Side-chain swaps in a minibinder against a DUF3575 domain-containing protein

The target is a DUF3575 domain-containing protein from Bacteroidota, possibly a single domain of it.

Target sequence: MKRIIPALFFALTILPLQAQNRIFDMEPKSPSMIAKISFIAPKLIAEIAPSQNFTFVVGFWLKTSFWDYNEWAPSSQPYVSPSFTLEPRYYFNLEDRHHKGKTTRYYSGWYISLPFNIEFPDLLYSIGGTIGFQYTMGRRWYWNLSMGPGFTFSDSRFHFSGAGDFGLGIILNKM

Starting binder, 71 residues: MKRRKYYYISKDDFLKLFKIKAEFLFKVLKLAPEDVKEDGGDDDEDLESVEFVYFLVHLYLYFELFSFKLQ

Predicted structure:
Amino acid sequence: MKRIIPALFFALTILPLQAQNRIFDMEPKSPSMIAKISFIAPKLIAEIAPSQNFTFVVGFWLKTSFWDYNEWAPSSQPYVSPSFTLEPRYYFNLEDRHHKGKTTRYYSGWYISLPFNIEFPDLLYSIGGTIGFQYTMGRRWYWNLSMGPGFTFSDSRFHFSGAGDFGLGIILNKM
Amino acid sequence: MKRRKYYYISKDDFLKLFKIKAEFLFKVLKLAPEDVKEDGGDDDEDLESVEFVYFLVHLYLYFELFSFKLQ
């Protein structure tokens, strides 16, 4: 636990330096920060792009859950956890999509990622490794889907879990 | 107060919110097709089609409701 917080702080401090040194070569050019909202779970997202293939996703959202991690059993009632996400992403097929004439707008392509999540108020931590796909539809619409293994930490307990995300929403950047 | 670890939703309230969410998502998807159709689709871009997004939304709603009913 203690080592995770310093690593996140370090990662957050080095991202702005990389963004200062690189702009995208990919056409059409994507902004270095992409603001989005998702309607699947209410979510506010900033996808920060310090380089052509690498982004950091920061999100605040309301997760609906049916599982009690303290009892490791189904919850007696549904519940909502305000949640924070920090997710580095590497998009591995943007150049291939570009050469094929497919859109890469706002990072449309396949990616791998390491999502880190904190659920409040109990401070339930999770980290996973996922593969996913993100696509920009038309001018402002996007969706993404990712899946993979993950681990959840609660009250010094460790649980193997899945990781994943499904987003559908709009990009707020001015065109 | 000290034992409240979750923001619980009653099962009845969840079902009301689920219905509102489902109706909203399908209304949003009706608006999105006009924007997506302007971009044009290619037959070899099935993952990027409006039909695939409709499928994903149905699948999501099914699994959420299924998870609720297993409680």
């Amino acid at each position: 636990m203690k080592r995770i917080i310093p690593a996140l702080f370090f990662a957050l401090t080095i991202l702005p330096l990389q963004a200062q040194n690189r702009i995208f070569d990919m056409e059409p050019k994507s902004p270095s920060m992409i603001a989005k909202i998702s309607f699947i779970a209410p979510k506010l997202i900033a996808e920060i792009a310090p380089s052509q293939n690498f982004t950091f996703v920061v999100g605040f959202w309301l997760k609906t859950s049916f599982w009690d991690y303290n009892e490791w059993a189904p919850s007696s009632q549904p519940y909502v956890s305000p949640s924070f996400t920090l997710e580095p992403r590497y998009y591995f097929n943007l150049e291939d999509r570009h050469h094929k004439g497919k859109t890469t707008r706002y990072y449309s392509g396949w990616y791998i990622s390491l999502p880190f999540n904190i659920e409040f108020p109990d401070l339930l931590y999770s980290i996973g490794g996922t593969i996913g796909f993100q696509y920009t539809m038309g001018r402002r619409w996007y969706w993404n889907l990712s899946m993979g293994p993950g681990f959840t930490f609660s009250d010094s307990r460790f649980h193997f879990s899945g990781a994943g995300d499904f987003g559908l929403g709009i990009i707020l950047n001015k065109m | 107060m000290k034992r409240r670890k979750y923001y619980y939703i009653s099962k009845d309230d969840f079902l009301k919110l689920f219905k509102i969410k489902a109706e909203f998502l399908f209304k949003v998807l009706k608006l999105a097709p006009e924007d997506v159709k302007e971009d044009g689709g290619d037959d070899d871009e099935d993952l990027e089609s409006v039909e695939f997004v409709y499928f994903l939304v149905h699948l999501y709603l099914y699994f959420e409701l299924f998870s609720f009913k297993l409680q």

The site is a largely hydrophobic surface of strands and loops, including target Phe39, Phe66, Met137, Trp141, Trp143 and Phe166, with charged residues such as Arg97 and Arg139 alongside. The binder covers it with two helices, while its N-terminal loop pairs with the target backbone at Pro78 and Val80. All structures and outcomes here are model predictions, untested by experiment.

1. E48I replaces a glutamate in binder helix 2 that forms a salt bridge with target Arg97 and lies against Phe133 and Tyr135. The variant's affinity is estimated to be higher than that of the starting design, and the swap is kept. Ile48 has no persistent target contact, but binder Glu45 takes over the bridge, and both it and binder Asp46 engage target Tyr135. Thinning this acidic cluster may let its remaining members settle more favorably.

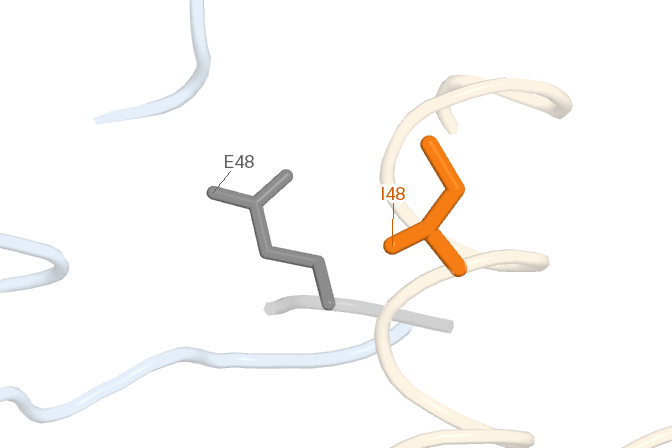
E48I with the old binder overlaid on the new pose, old side chain gray and new orange; target residues, blue in the close-ups, are too distant to appear here. Dashes in these pictures mark polar contacts in a single prediction; some don't hold up in repeat predictions, and the text doesn't count them.

2. I9V shortens a binder loop residue that hydrogen-bonds to target Pro78 through its backbone and touches Val80, while L56E replaces a helix 2 leucine resting on target Trp143, Leu145 and Phe166. Predicted binding falls sharply, and both swaps are dropped. No reliable pose emerges. Burying a carboxylate among nonpolar groups is the likelier cost, although the swaps are not tested separately.

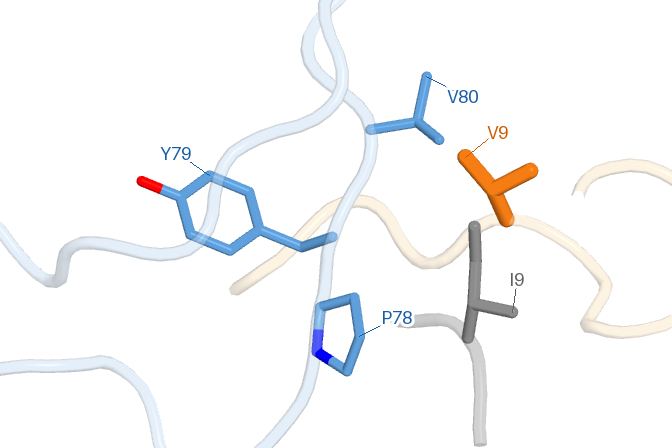
I9V overlaid on the earlier pose, with target Pro78, Tyr79 and Val80.

3. L56M alone alters the same binder leucine, on target Trp143, Leu145 and Phe166. The prediction suggests no real effect on affinity, so leucine stays. Met56 keeps Leu145 and Phe166, while binder Ser49 now lies against the tryptophan. The position seems to tolerate another hydrophobic side chain of similar size.

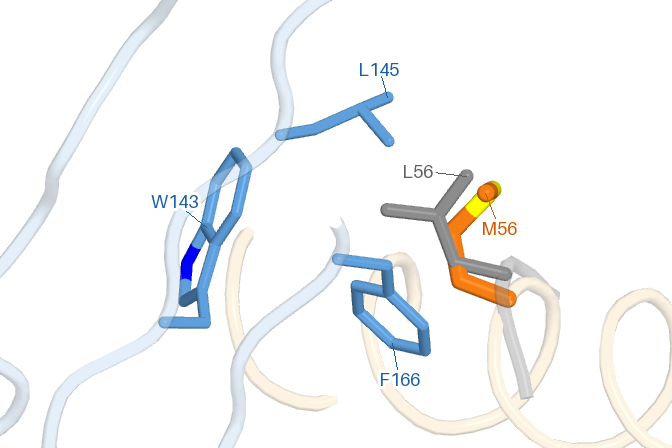
L56M with target Trp143, Leu145 and Phe166.

4. R4H changes an arginine in the binder's N-terminal loop that only grazes target Asp122. The binder is expected to bind as before, and the swap is set aside. His4 finds no lasting partner, and there was probably little to lose.

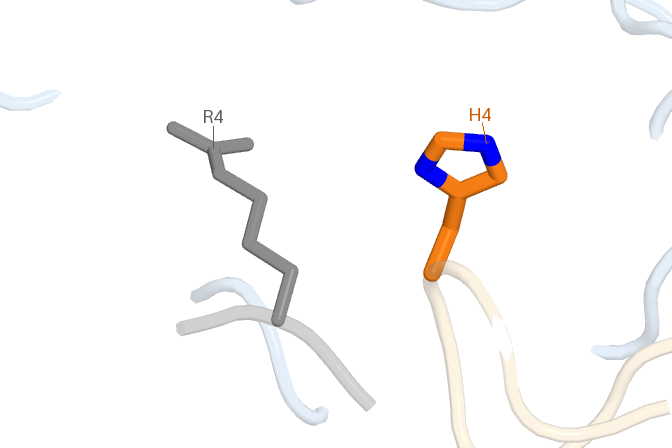
R4H with the old binder overlaid on the new pose and no target residue near enough to draw.

5. L56R again replaces the binder leucine on target Trp143, Leu145 and Phe166. With it, Q71E changes the terminal glutamine, which touches target Phe66, Gln77 and Pro78 and hydrogen-bonds to the backbone of Ser75 and Gln77. Estimated affinity is far below that of the best design so far, and neither swap is kept. The model cannot place the binder with confidence. Either could be responsible: arginine brings charge to a nonpolar patch, and glutamate cannot donate hydrogen bonds as an amide does.

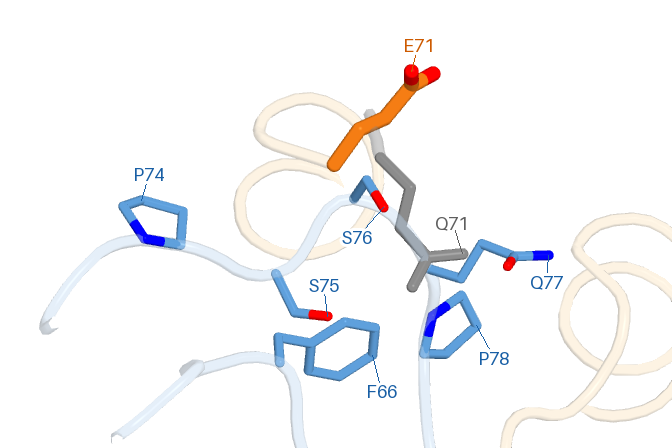
Q71E with target Phe66 and the stretch from Pro74 to Pro78.

6. V28P replaces a binder helix 1 valine lying on target Phe39 and Trp141, and V50F enlarges a helix 2 valine that just reaches target Met137. Computed binding turns steeply downward, and the pair is discarded. There is no dependable pose. Proline may disrupt the helix or phenylalanine may crowd its neighbors; the effects cannot be separated.

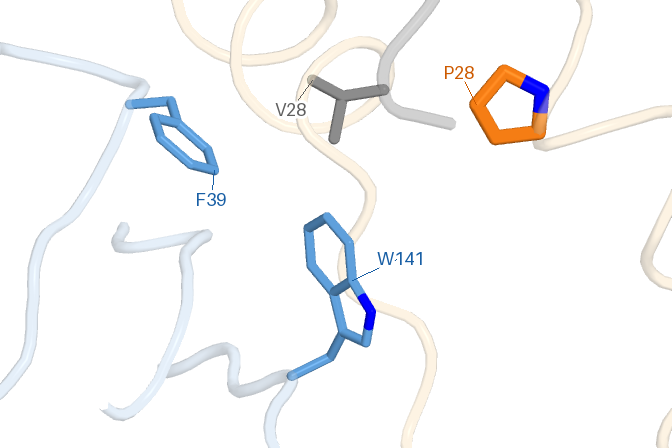
V28P overlaid on the earlier pose, with target Phe39 and Trp141.

7. R4G removes the binder side chain that brushes target Asp122. Predicted affinity appears unaffected, and arginine stays. Gly4, like histidine, makes no stable contact, suggesting that this side chain contributes little in the present design.

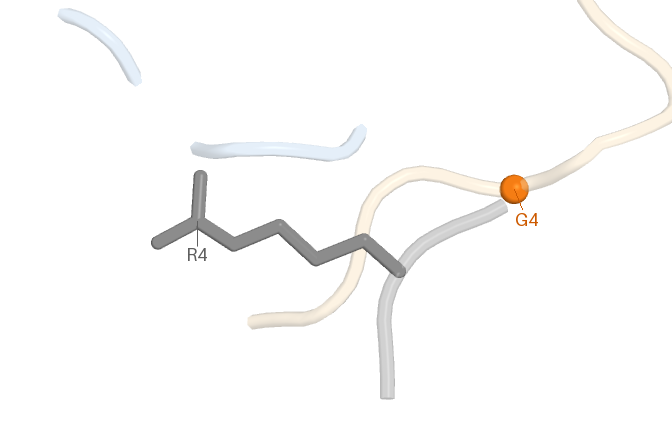
R4G with the old binder overlaid on the new pose and no target residue near enough to draw.

8. K5R changes a binder loop lysine that has no regular target partner. The variant is modelled to bind about as readily as before and is not retained. Arg5 only skims target Asp122, apparently too loosely to matter.

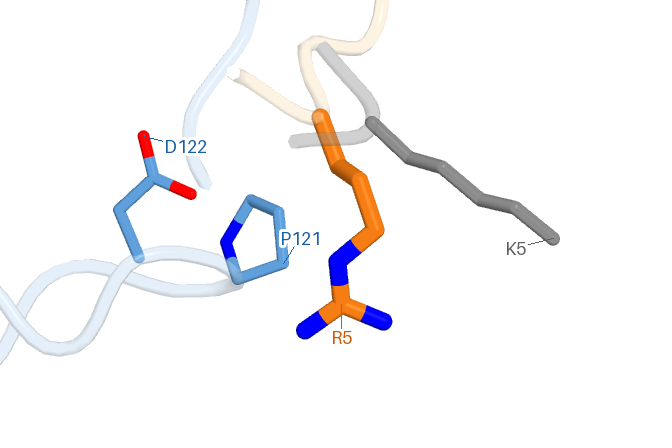
K5R with target Pro121 and Asp122.

9. E45Y replaces the binder helix 2 glutamate that bridges to target Arg97 and touches Tyr135. Its estimated affinity is lower than that of the best design so far, so glutamate stays. Tyr45 still lies against Tyr135, but the salt bridge is gone, which probably explains the loss.

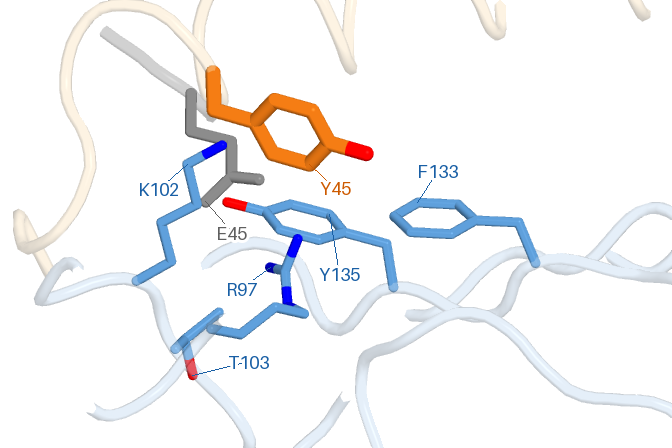
E45Y with target Arg97, Lys102, Thr103, Phe133 and Tyr135.

10. F52A removes a ring from binder helix 2 that rests on target Trp143. Predicted binding drops markedly, and the swap is rejected. No trustworthy pose remains. A methyl group presumably cannot cover the tryptophan, and the ring may also support the binder's own fold.

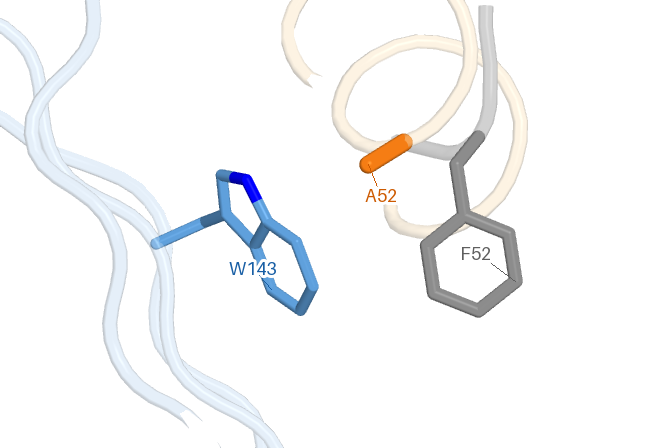
F52A overlaid on the earlier pose, with target Trp143.

11. D39V replaces a binder helix 1 aspartate that forms a salt bridge with target Arg139. S49N changes a helix 2 serine that touches target Tyr135 and Met137 and hydrogen-bonds to Trp143. The prediction points to an affinity gain, and both swaps are carried forward. Val39 gives up the bridge but lies against Gly138 and Arg139, while Asn49 keeps the serine's contacts and also packs against Trp143. Farther away, binder Arg3 and Arg4 reach target Asn70, and Arg3 pairs with target Glu71. Closer packing may explain the gain, but neither swap can be credited alone.

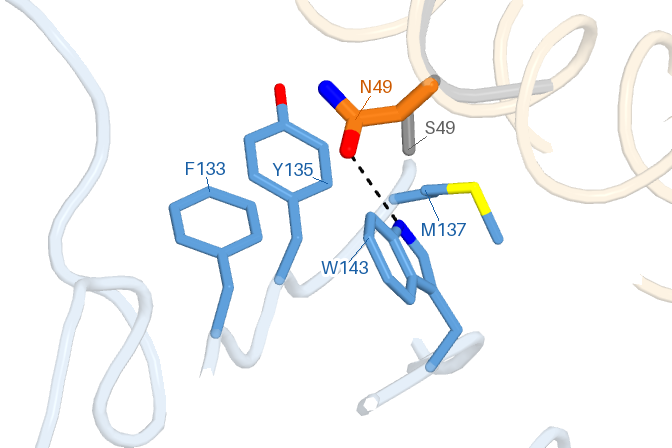
S49N with target Phe133, Tyr135, Met137 and Trp143.

12. Y8F removes the hydroxyl from a binder loop tyrosine that touches target Gln77. The binder is expected to bind as it did, and tyrosine is retained. Phe8 contacts Gln77 and Tyr79, so the hydroxyl seems dispensable.

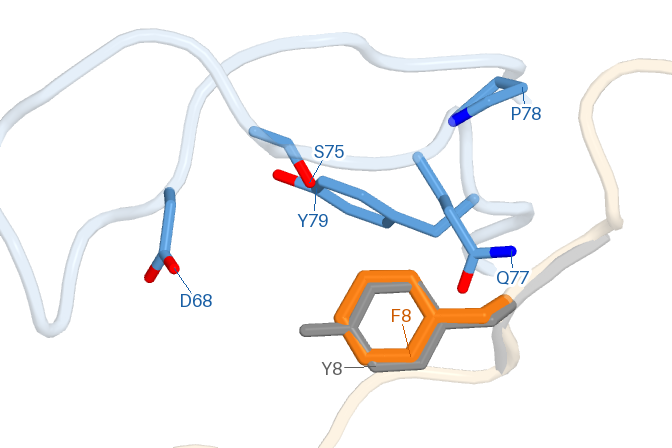
Y8F with target Asp68, Ser75, Gln77, Pro78 and Tyr79.

13. K21L replaces a binder helix 1 lysine in marginal contact with target Phe39 and Ile40. Affinity is estimated to be much lower than for the best design so far, and lysine stays. The pose becomes uncertain. Such light contacts do not explain so large a loss.

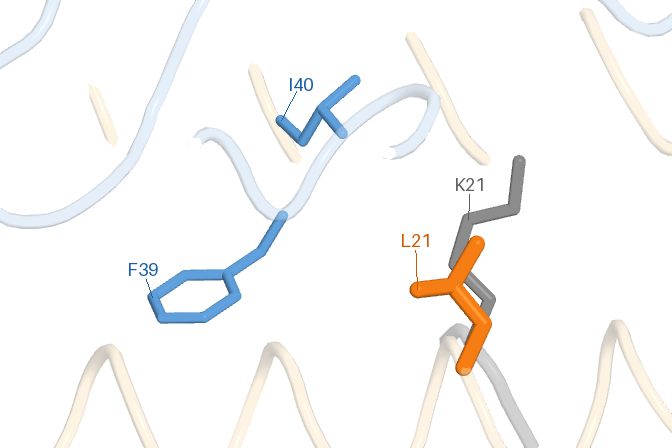
K21L with target Phe39 and Ile40.

14. F68L changes a binder helix 2 phenylalanine lying on target Phe66 and Pro78. Computed binding moves downward, and the swap is dropped. Leu68 touches both residues, but a flat ring probably fits them better than a branched chain. Binder Arg3 and Arg4 also lose their contacts with target Asn70 and Glu71.

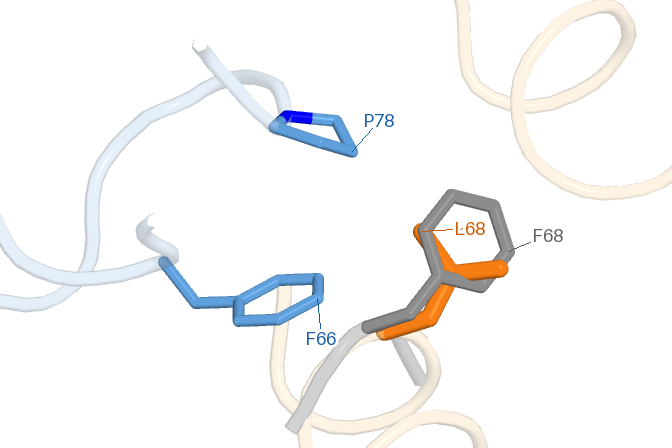
F68L with target Phe66 and Pro78.

15. Y6S replaces a binder loop tyrosine that lies against target Asp68 and Tyr79 and hydrogen-bonds to the Tyr69 backbone. E64Y replaces a helix 2 glutamate resting on target Phe66. The prediction signals a large affinity loss, and neither is kept. Ser6 hydrogen-bonds to target Asp122 instead, binder Tyr64 merely grazes target Thr64, and the contacts with target Asn70 and Glu71 disappear. Both positions give up their packing, so either may contribute.

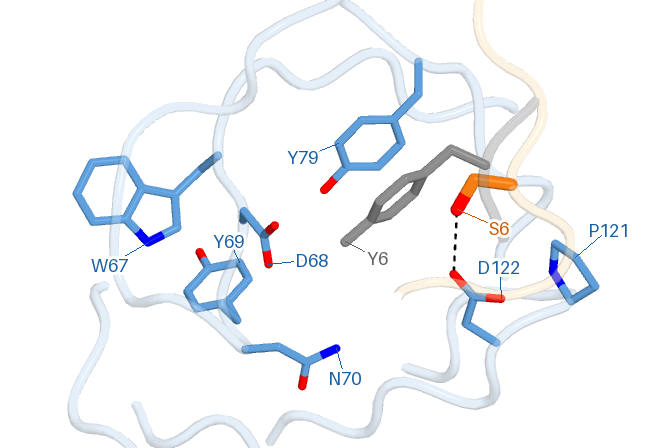
Y6S with target Trp67 through Asn70, Tyr79, Pro121 and Asp122.

16. E45L replaces the binder glutamate that pairs with target Arg97 and touches Tyr135. The variant is modelled to bind less readily and is discarded. Leu45 scarcely reaches Tyr135, and binder Asp46 loses its backbone hydrogen bond to that residue. Leucine and tyrosine both forfeit the salt bridge, suggesting that the negative charge matters here.

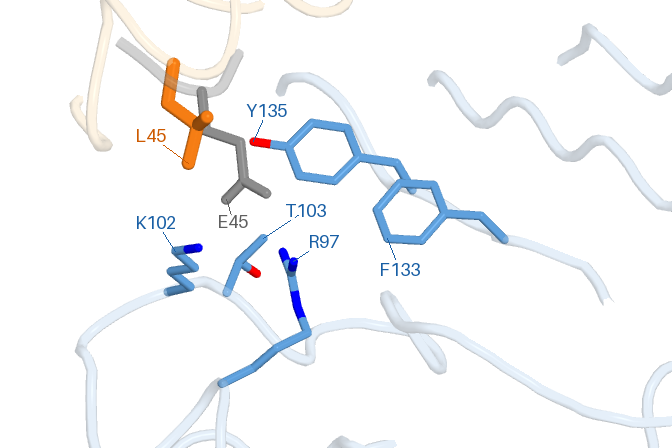
E45L with target Arg97, Lys102, Thr103, Phe133 and Tyr135.

17. A32I enlarges a binder helix 1 alanine that only just meets target Trp141. Estimated affinity is higher than that of the best design so far, and the swap is carried forward. Ile32 packs against both Met137 and Trp141, and binder Asp35 gains a salt bridge with target Arg139. The larger side chain probably fills spare hydrophobic space, outweighing some contacts lost by binder Arg3 and Arg4.

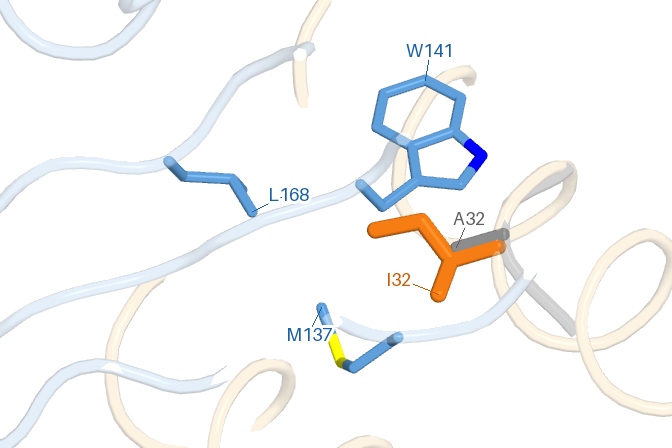
A32I with target Met137, Trp141 and Leu168.

18. F24D replaces a binder helix 1 phenylalanine resting on target Phe39. Predicted binding declines steeply, and phenylalanine stays. No convincing pose is found, probably because the swap removes ring packing and puts a charge against a nonpolar surface.

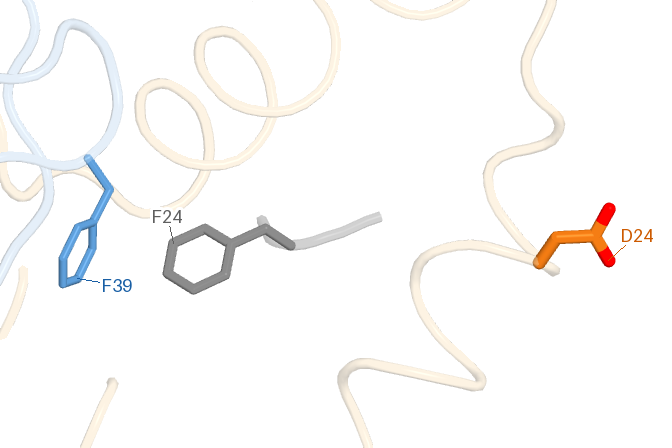
F24D overlaid on the earlier pose, with target Phe39.

The best design overall is design 17, carrying A32I, D39V, E48I and S49N. Its interface is modelled with confidence, and its predicted binding is far better than that of the starting design.

Final sequence: MKRRKYYYISKDDFLKLFKIKAEFLFKVLKLIPEDVKEVGGDDDEDLINVEFVYFLVHLYLYFELFSFKLQ

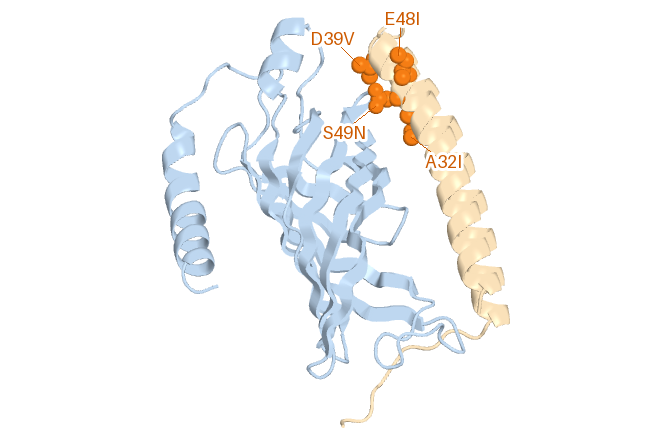
The final complex, with the target pale blue, the binder pale orange and side chains that differ from the start as orange spheres.

Against this target, the predictions favor broad hydrophobic coverage. Binder Phe24 on target Phe39, Phe52 on Trp143, and Phe68 on Phe66 and Pro78 each fare better than the smaller replacement tried. Binder position 32 favors isoleucine over alanine beside target Met137 and Trp141, and position 56 accepts leucine or methionine against target Leu145 and Phe166.

Among polar contacts, the predictions favor an acid at binder position 45, facing target Arg97, with isoleucine preferred to another acid at 48. Binder Val39 and Asn49 are supported as a pair. Lys21, which hydrogen-bonds to the target Ile40 backbone in the final model, is preferred to leucine. Binder Tyr7 and Ile9 maintain the backbone pairing with target Val80 and Pro78, while positions 4, 5 and 8 tolerate the swaps tried.

The predictions argue against shrinking the interface phenylalanines, neutralizing Glu45 or placing a charge at binder position 24. Charge at 56, proline at 28 and loss of Tyr6 also look unfavorable, though that evidence comes only from paired swaps.